The starting design is a 116-residue nanobody that sits against the strands and adjoining loops of its target, an LtfC/p132/Gp6 beta-sandwich domain-containing protein from Veillonella.

Target sequence: MKEYDFNLHIGQDYGLTYVIEGGGPYDGCTAIMKIRRKPDTVAILTVDGVIEGNRITFRINGNDTVNKVDAKDVHQYDAFIYNDEHSIKLGFGEVNIIQDIARH

Starting nanobody: QVQLQESGGGLVQPGGSLRLSCAASGDVSKIIFLGWYRQSPGKQRELVATITRSGSADHVYSVKGRFTISRENAKNAWYLQMNSLKPEDTGVYYCHADLGREPDSWGQGTQVTVSS

In silico complex, binder last:
């Protein structure tokens, strides 16, 4: 698994792609990313991943971030792919929440 | 629903060892990943190690070679063997189960203190 921190601008779309080394295709698996304010809290965003061979892409919809994330907190995420028999943790890290004032 | 209970924490000297245990009950077949997290004073809870459904283990760099996550399939039990303990390993250790789209399950934590 890979530790990777990223910035999330409130209201702006963001994409993250994982490539599983030596693996694929993973058709029929579930790919999910969970974002939370603190490690011990429920996920405030759950993002479905798109699986294309050994590539898994998560697209965070900027509209889903409005009123759910807080620029005063450093958020955390993890991402994984699984089926009934197997699971792979793709990555984890911190999400820095950025409120852009001059978007209008 | 999945319930988790940790045990095995304590006070040890630097260089010592501890073995943490996590017992799972309830709908244990829903567990996608099981892991150990720790929380040092004044910090957020952080990942230490995970184990997949297929039994593949991963450890964060700071504990690699010193800690080993494992599981005992017959007992729905997971372990963290902690060797060569350092003062920076001090914290509360939590067992964690990822249940996919369902809310995560956490144990209540067990204290590990490494002090000379």
């Amino acid at each position: 698994m890979k530790e990777y921190d990223f910035n999330l601008h409130i209201g702006q779309d963001y994409g993250l792609t994982y490539v599983i080394e030596g693996g694929g295709p993973y058709d029929g698996c579930t790919a999910i990313m969970k974002i939370r304010r603190k490690p011990d809290t429920v996920a405030i965003l759950t993002v479905d991943g798109v699986i294309e061979g050994n590539r898994i892409t998560f697209r965070i919809n900027g509209n889903d971030t409005v009123n759910k994330v807080d620029a005063k907190d450093v958020h955390q995420y993890d991402a994984f792919i699984y089926n009934d028999e197997h699971s792979i943790k793709l990555g984890f890290g911190e999400v820095n929440i950025i409120q852009d004032i001059a978007r209008h | 629903q999945v319930q988790l209970q940790e045990s095995g924490g304590g006070l040890v000297q630097p260089g010592g060892s501890l073995r943490l245990s996590c017992a799972a009950s309830g709908d244990v077949s829903k567990i996608i990943f099981l892991g150990w997290y720790r929380q040092s004073p004044g910090k957020q809870r952080e990942l230490v190690a995970t184990i997949t459904r297929s039994g593949s283990a991963d450890h964060v760099y700071s504990v690699k070679g010193r800690f080993t996550i494992s599981r005992e399939n017959a007992k729905n039990a997971w372990y963290l063997q902690m060797n060569s303990l350092k003062p920076e390993d001090t914290g509360v250790y939590y067992c964690h189960a990822d249940l996919g789209r369902e809310p995560d399950s956490w144990g209540q934590g067990t204290q590990v203190t490494v002090s000379s």

Numbering is sequential along each chain, with no antibody scheme. In the binder, I32 and F33 of CDR1 rest on target F80, while CDR2 follows the target's N83–S87 stretch. CDR3 supplies salt bridges: D98 to target K34, R101 to D48, and D104 to K34 and R36. All structures and outcomes here are computed predictions, untested by experiment.

## Trial 1: R101F/D104S

Could you say whether R101F/D104S is favourable for binding?

Prediction: No, strongly unfavourable. These CDR3 swaps remove the charges that pair with target D48, K34 and R36, and no reliable binding arrangement emerges. The salt bridges probably help locate the loop, though neither swap can be blamed alone.

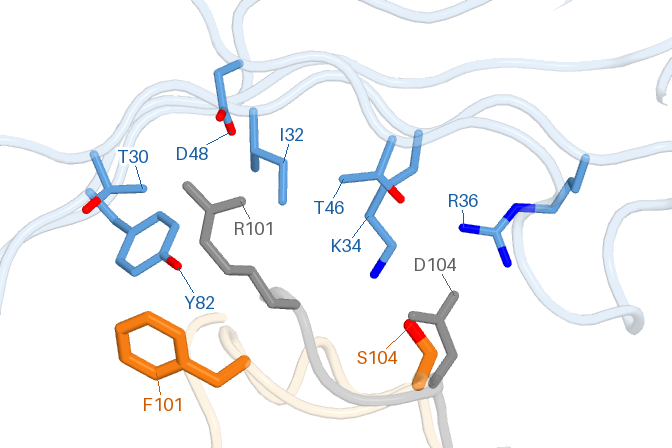
R101F/D104S laid onto the earlier pose, with old side chains gray, new ones orange, and target residues including K34, R36 and D48 blue. Here and below, any dashes link polar atoms that lie close in one sampled model; a bond that most other predictions lack is treated as absent in the text.

## Trial 2: I32V/S54G/D98F

If I32V/S54G/D98F were the only difference, would binding remain the same?

Prediction: Yes, about the same, so the start remains the working design. Binder F98 trades a salt bridge for packing against target I32, K34, F80 and Y82, and the nanobody shifts. G54 gains a backbone hydrogen bond to target D84, but the smaller V32 loses touch with F80 and S87. Gains and losses may cancel.

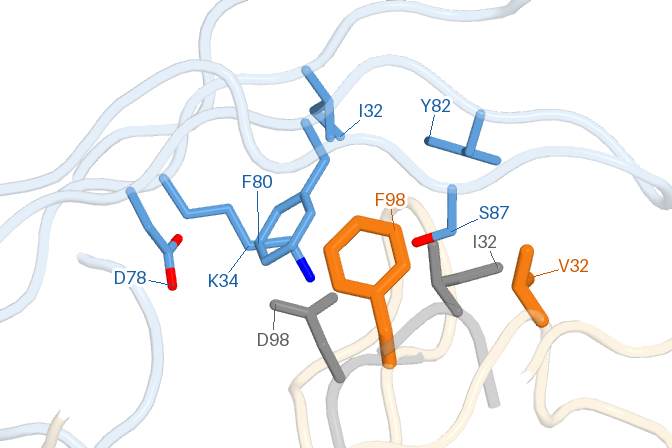
D98F and I32V beside target I32, K34, F80 and Y82.

## Trial 3: R53Y/G100L

Does R53Y/G100L affect how the nanobody binds?

Prediction: It seems to: binding weakens sharply. Binder R53 had hydrogen-bonded to target N83 and S87, and the G100 backbone to K34. Leucine may restrict a loop that needs glycine's flexibility, but the variant cannot be placed well enough to tell.

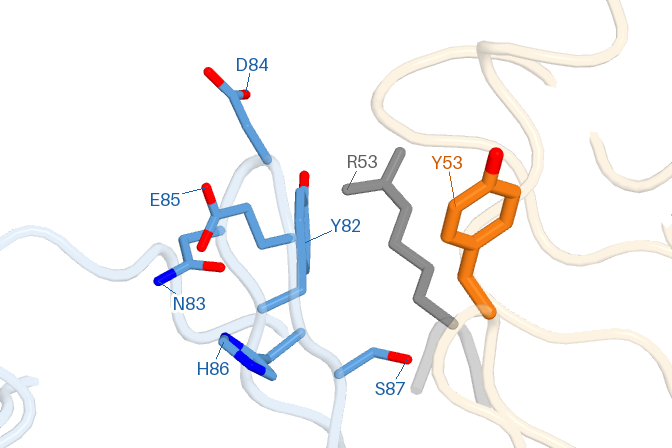
R53Y overlaid on the earlier pose, along target Y82 through S87.

## Trial 4: D58N/D98K

Is D58N/D98K a stronger binder than the working design?

Prediction: No, far weaker. Binder D58 had touched target M1, while D98 lay near both the positive K34 and the negative D78. Reversing its charge may simply exchange one repulsion for another, and no convincing complex forms.

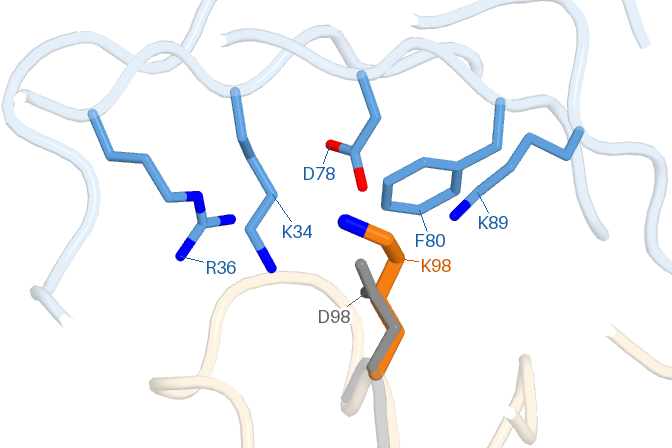
D98K superimposed on the earlier pose, near target K34, R36 and D78.

## Trial 5: D58N/D98F

Is D58N/D98F a favourable change for binding?

Prediction: Yes, favourable, and it becomes the working design. F98 gives up the salt bridge to lie against target I32, F80 and Y82, while N58 leaves M1 and just grazes S87. The nanobody shifts, and its framework residues Y37 and Q44 gain hydrogen bonds to target K89 and E94. Only position 98 differs from trial 4, so phenylalanine outdoes lysine here, presumably because a ring suits this hydrophobic patch.

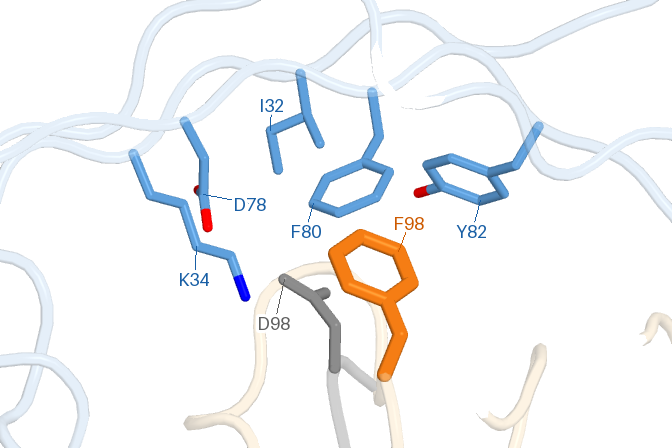
D98F among target I32, K34, D78, F80 and Y82.

## Trial 6: F33M/S56R/N58S

Would binding stay the same with F33M/S56R/N58S?

Prediction: No, it would drop steeply. Binder F33 had nestled against target F80, Y82 and S87, S56 had hydrogen-bonded to the E85 backbone, and N58 had made little contact. The variant finds no dependable fit, perhaps from losing the ring or crowding CDR2 with arginine.

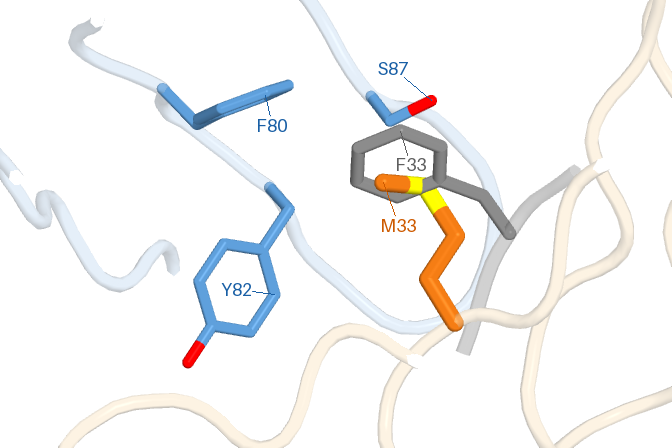
F33M beside target F80, Y82 and S87.

## Trial 7: I32Y/T52H

Does I32Y/T52H make a difference to binding?

Prediction: It seems to: binding weakens. Y32 keeps contact with target Y82 and adds N83, while H52 hydrogen-bonds to the backbone of N83 and H86 instead of D84. The bulkier pair may displace its neighbours, since binder F33 loses target Y82 and binder T50 loses its bond to the S87 backbone.

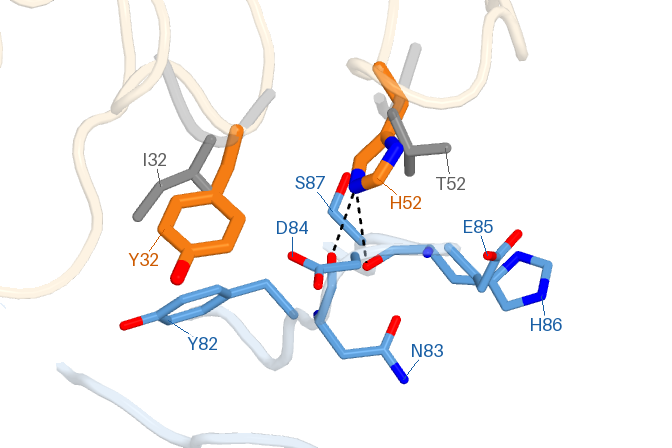
T52H and I32Y along target Y82 through S87.

## Trial 8: F33T/R53Y

Does F33T/R53Y bind more strongly than the working design?

Prediction: No, much more weakly. T33 still touches target F80 and hydrogen-bonds to S87, but no longer reaches Y82. Y53 forfeits the salt bridge that R53 makes with target D84 in the working design and finds no lasting partner. Either loss could matter.

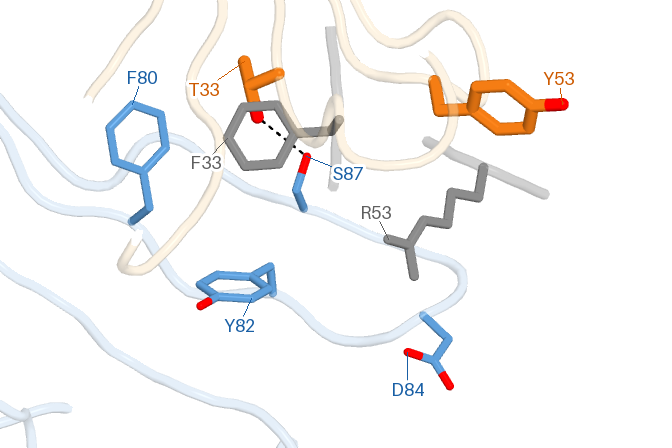
F33T/R53Y near target F80, Y82, D84 and S87.

## Trial 9: I32A/E102L

Would you call I32A/E102L favourable for binding?

Prediction: Yes, favourable, and both swaps are kept. A32 still meets target Y82, and L102 preserves the backbone hydrogen bond to K34. Nearby, binder F98 and R101 gain packing against target K34 and T46, respectively. The loops may settle more snugly, but the swapped residues' own contacts don't explain the gain.

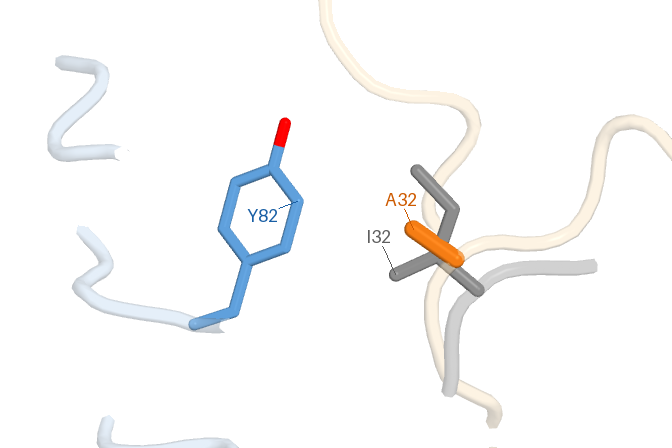
I32A next to target Y82.

## Trial 10: S54P/N58L/F98Y

With only S54P/N58L/F98Y added, would binding be unchanged?

Prediction: No, it would increase, and all three join the working design. CDR2 exchanges hydrogen bonds to target D84 and S87 for packing, with P54 against D84 and L58 against I88. Y98 holds on to target K34, F80 and Y82 but leaves I32. A stiffer loop or the new hydrophobic contact could be responsible.

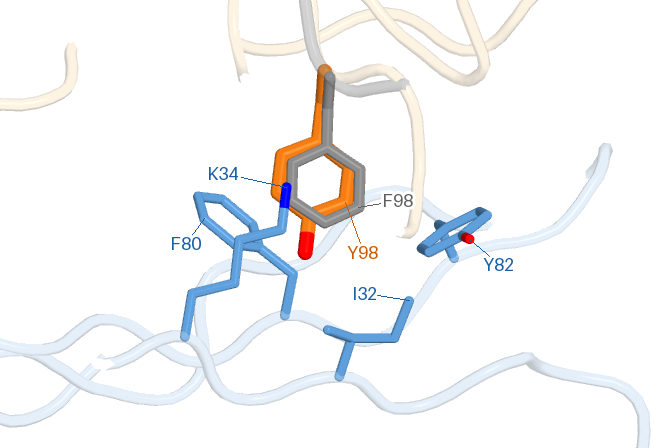
F98Y among target I32, K34, F80 and Y82.

## Trial 11: A32L/S56P/L58I

Does A32L/S56P/L58I alter binding?

Prediction: It seems to: binding weakens greatly. The original residues had met target Y82, E85 and I88, respectively, and the variant has no trustworthy placement. Proline cannot donate serine's hydrogen bond to the E85 backbone, though the other changes in shape may also contribute.

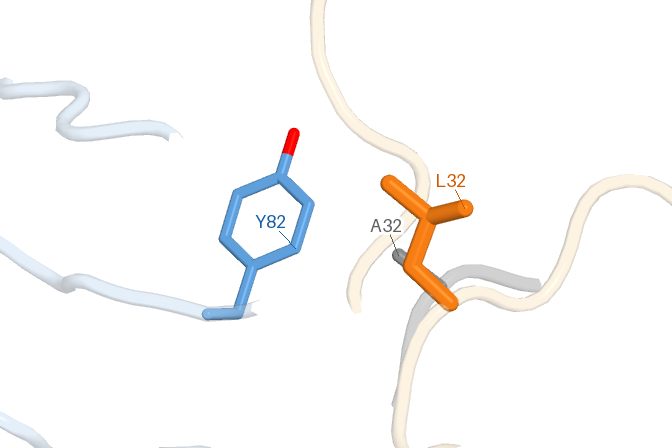
A32L laid onto the earlier pose, beside target Y82.

## Trial 12: F33L/P54S

Is F33L/P54S a tighter binder than the working design?

Prediction: No, far weaker. L33 touches the same target residues as phenylalanine, and S54 regains hydrogen bonds to target D84. Binder T50 loses its bond to the target's S87 backbone, but other contacts appear, leaving the size of the drop unexplained.

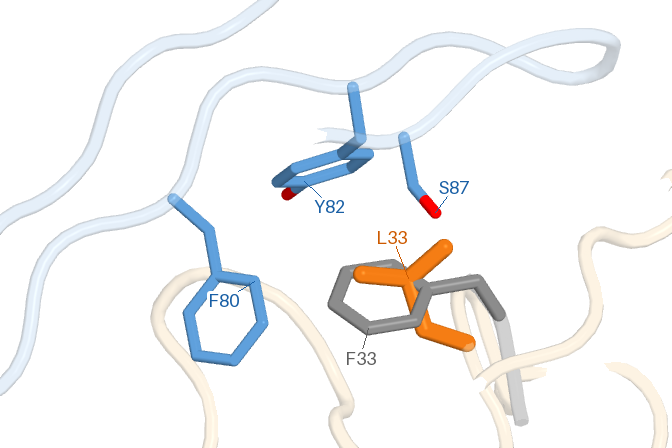
F33L against target F80, Y82 and S87.

## Trial 13: S56R/Y98D

Could S56R/Y98D be a favourable change?

Prediction: No, highly unfavourable. The swaps remove the serine bonded to target E85 and the ring lying on K34, F80 and Y82, leaving no clear binding mode. Aspartate was tolerated at 98 initially, but the shifted interface may now depend on a ring. S56R, also present in trial 6, is another suspect.

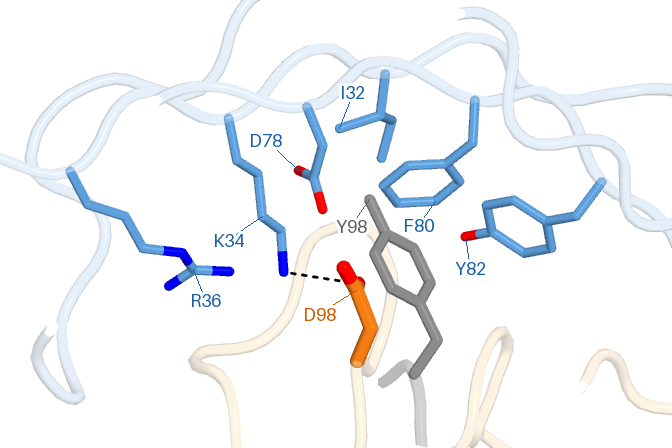
Y98D near target K34, D78, F80 and Y82.

## Trial 14: F33H/D104E

Would binding hold steady if F33H/D104E were the only change?

Prediction: No, it would fall sharply. The variant does not dock convincingly. Histidine may be too polar for F33's place against target F80 and Y82, and glutamate may be too long to reproduce D104's salt bridges with K34 and R36.

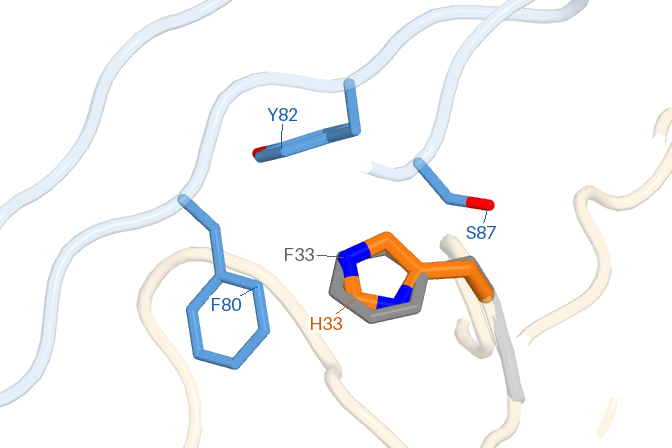
F33H overlaid on the earlier pose, by target F80, Y82 and S87.

## Trial 15: Y98H/D104N

Does Y98H/D104N have any effect on binding?

Prediction: It seems to: binding weakens. H98 keeps target F80 but loses K34 and Y82. Neutral N104 hydrogen-bonds to K34 in place of the salt bridges to K34 and R36. Reduced packing and lost charge pairing are both plausible causes.

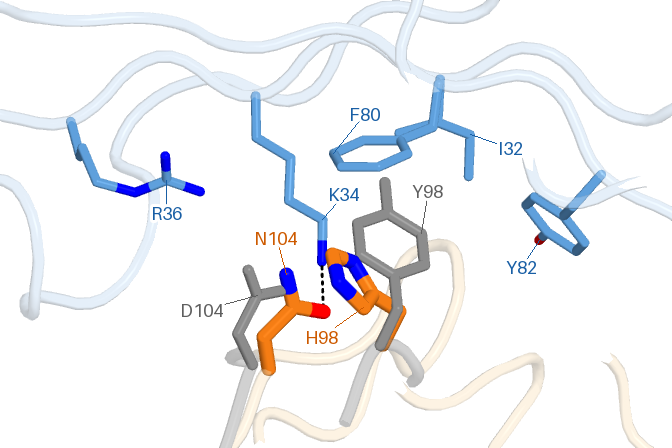
Y98H/D104N near target K34, R36, F80 and Y82.

## Trial 16: P54R/L58M/Y98F

Is P54R/L58M/Y98F a stronger binder than the working design?

Prediction: No, weaker. R54 adds a salt bridge to target E85 and F98 regains target I32, but M58 leaves I88 and only brushes S87. Losing leucine's packing or proline's rigidity may outweigh those additions.

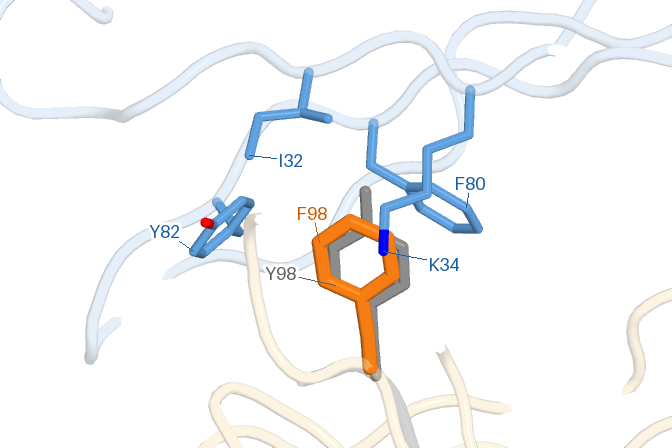
Y98F among target I32, K34, F80 and Y82.

## What this target wants

The best design overall comes from trial 10. It carries I32A/S54P/D58L/D98Y/E102L and is predicted to bind far better than the start, with a confidently modelled interface.

Final nanobody: QVQLQESGGGLVQPGGSLRLSCAASGDVSKIAFLGWYRQSPGKQRELVATITRPGSALHVYSVKGRFTISRENAKNAWYLQMNSLKPEDTGVYYCHAYLGRLPDSWGQGTQVTVSS

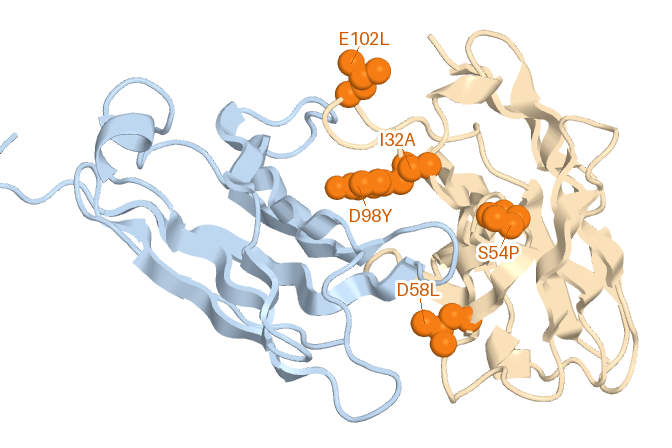
The final complex, with the target pale blue, the binder pale orange and side chains that differ from the start as orange spheres.

The predictions favour aromatic rings on target F80 and Y82: phenylalanine at binder position 33 and tyrosine or phenylalanine at 98, with a small alanine alongside at 32. In CDR2, they favour small hydroxyl side chains at 50, 52 and 56 to hydrogen-bond along target D84–S87, with P54 against D84 and L58 against I88. In CDR3, they favour complementary charges, R101 for target D48 and D104 for K34 and R36, plus backbone bonds from G100 and L102 to K34.

Variants fare worse in the predictions when they replace F33, S56 or D104, put lysine or histidine at 98, or add bulk at 52 or 100. Because the swaps come in groups, these preferences are mostly inferences about combinations.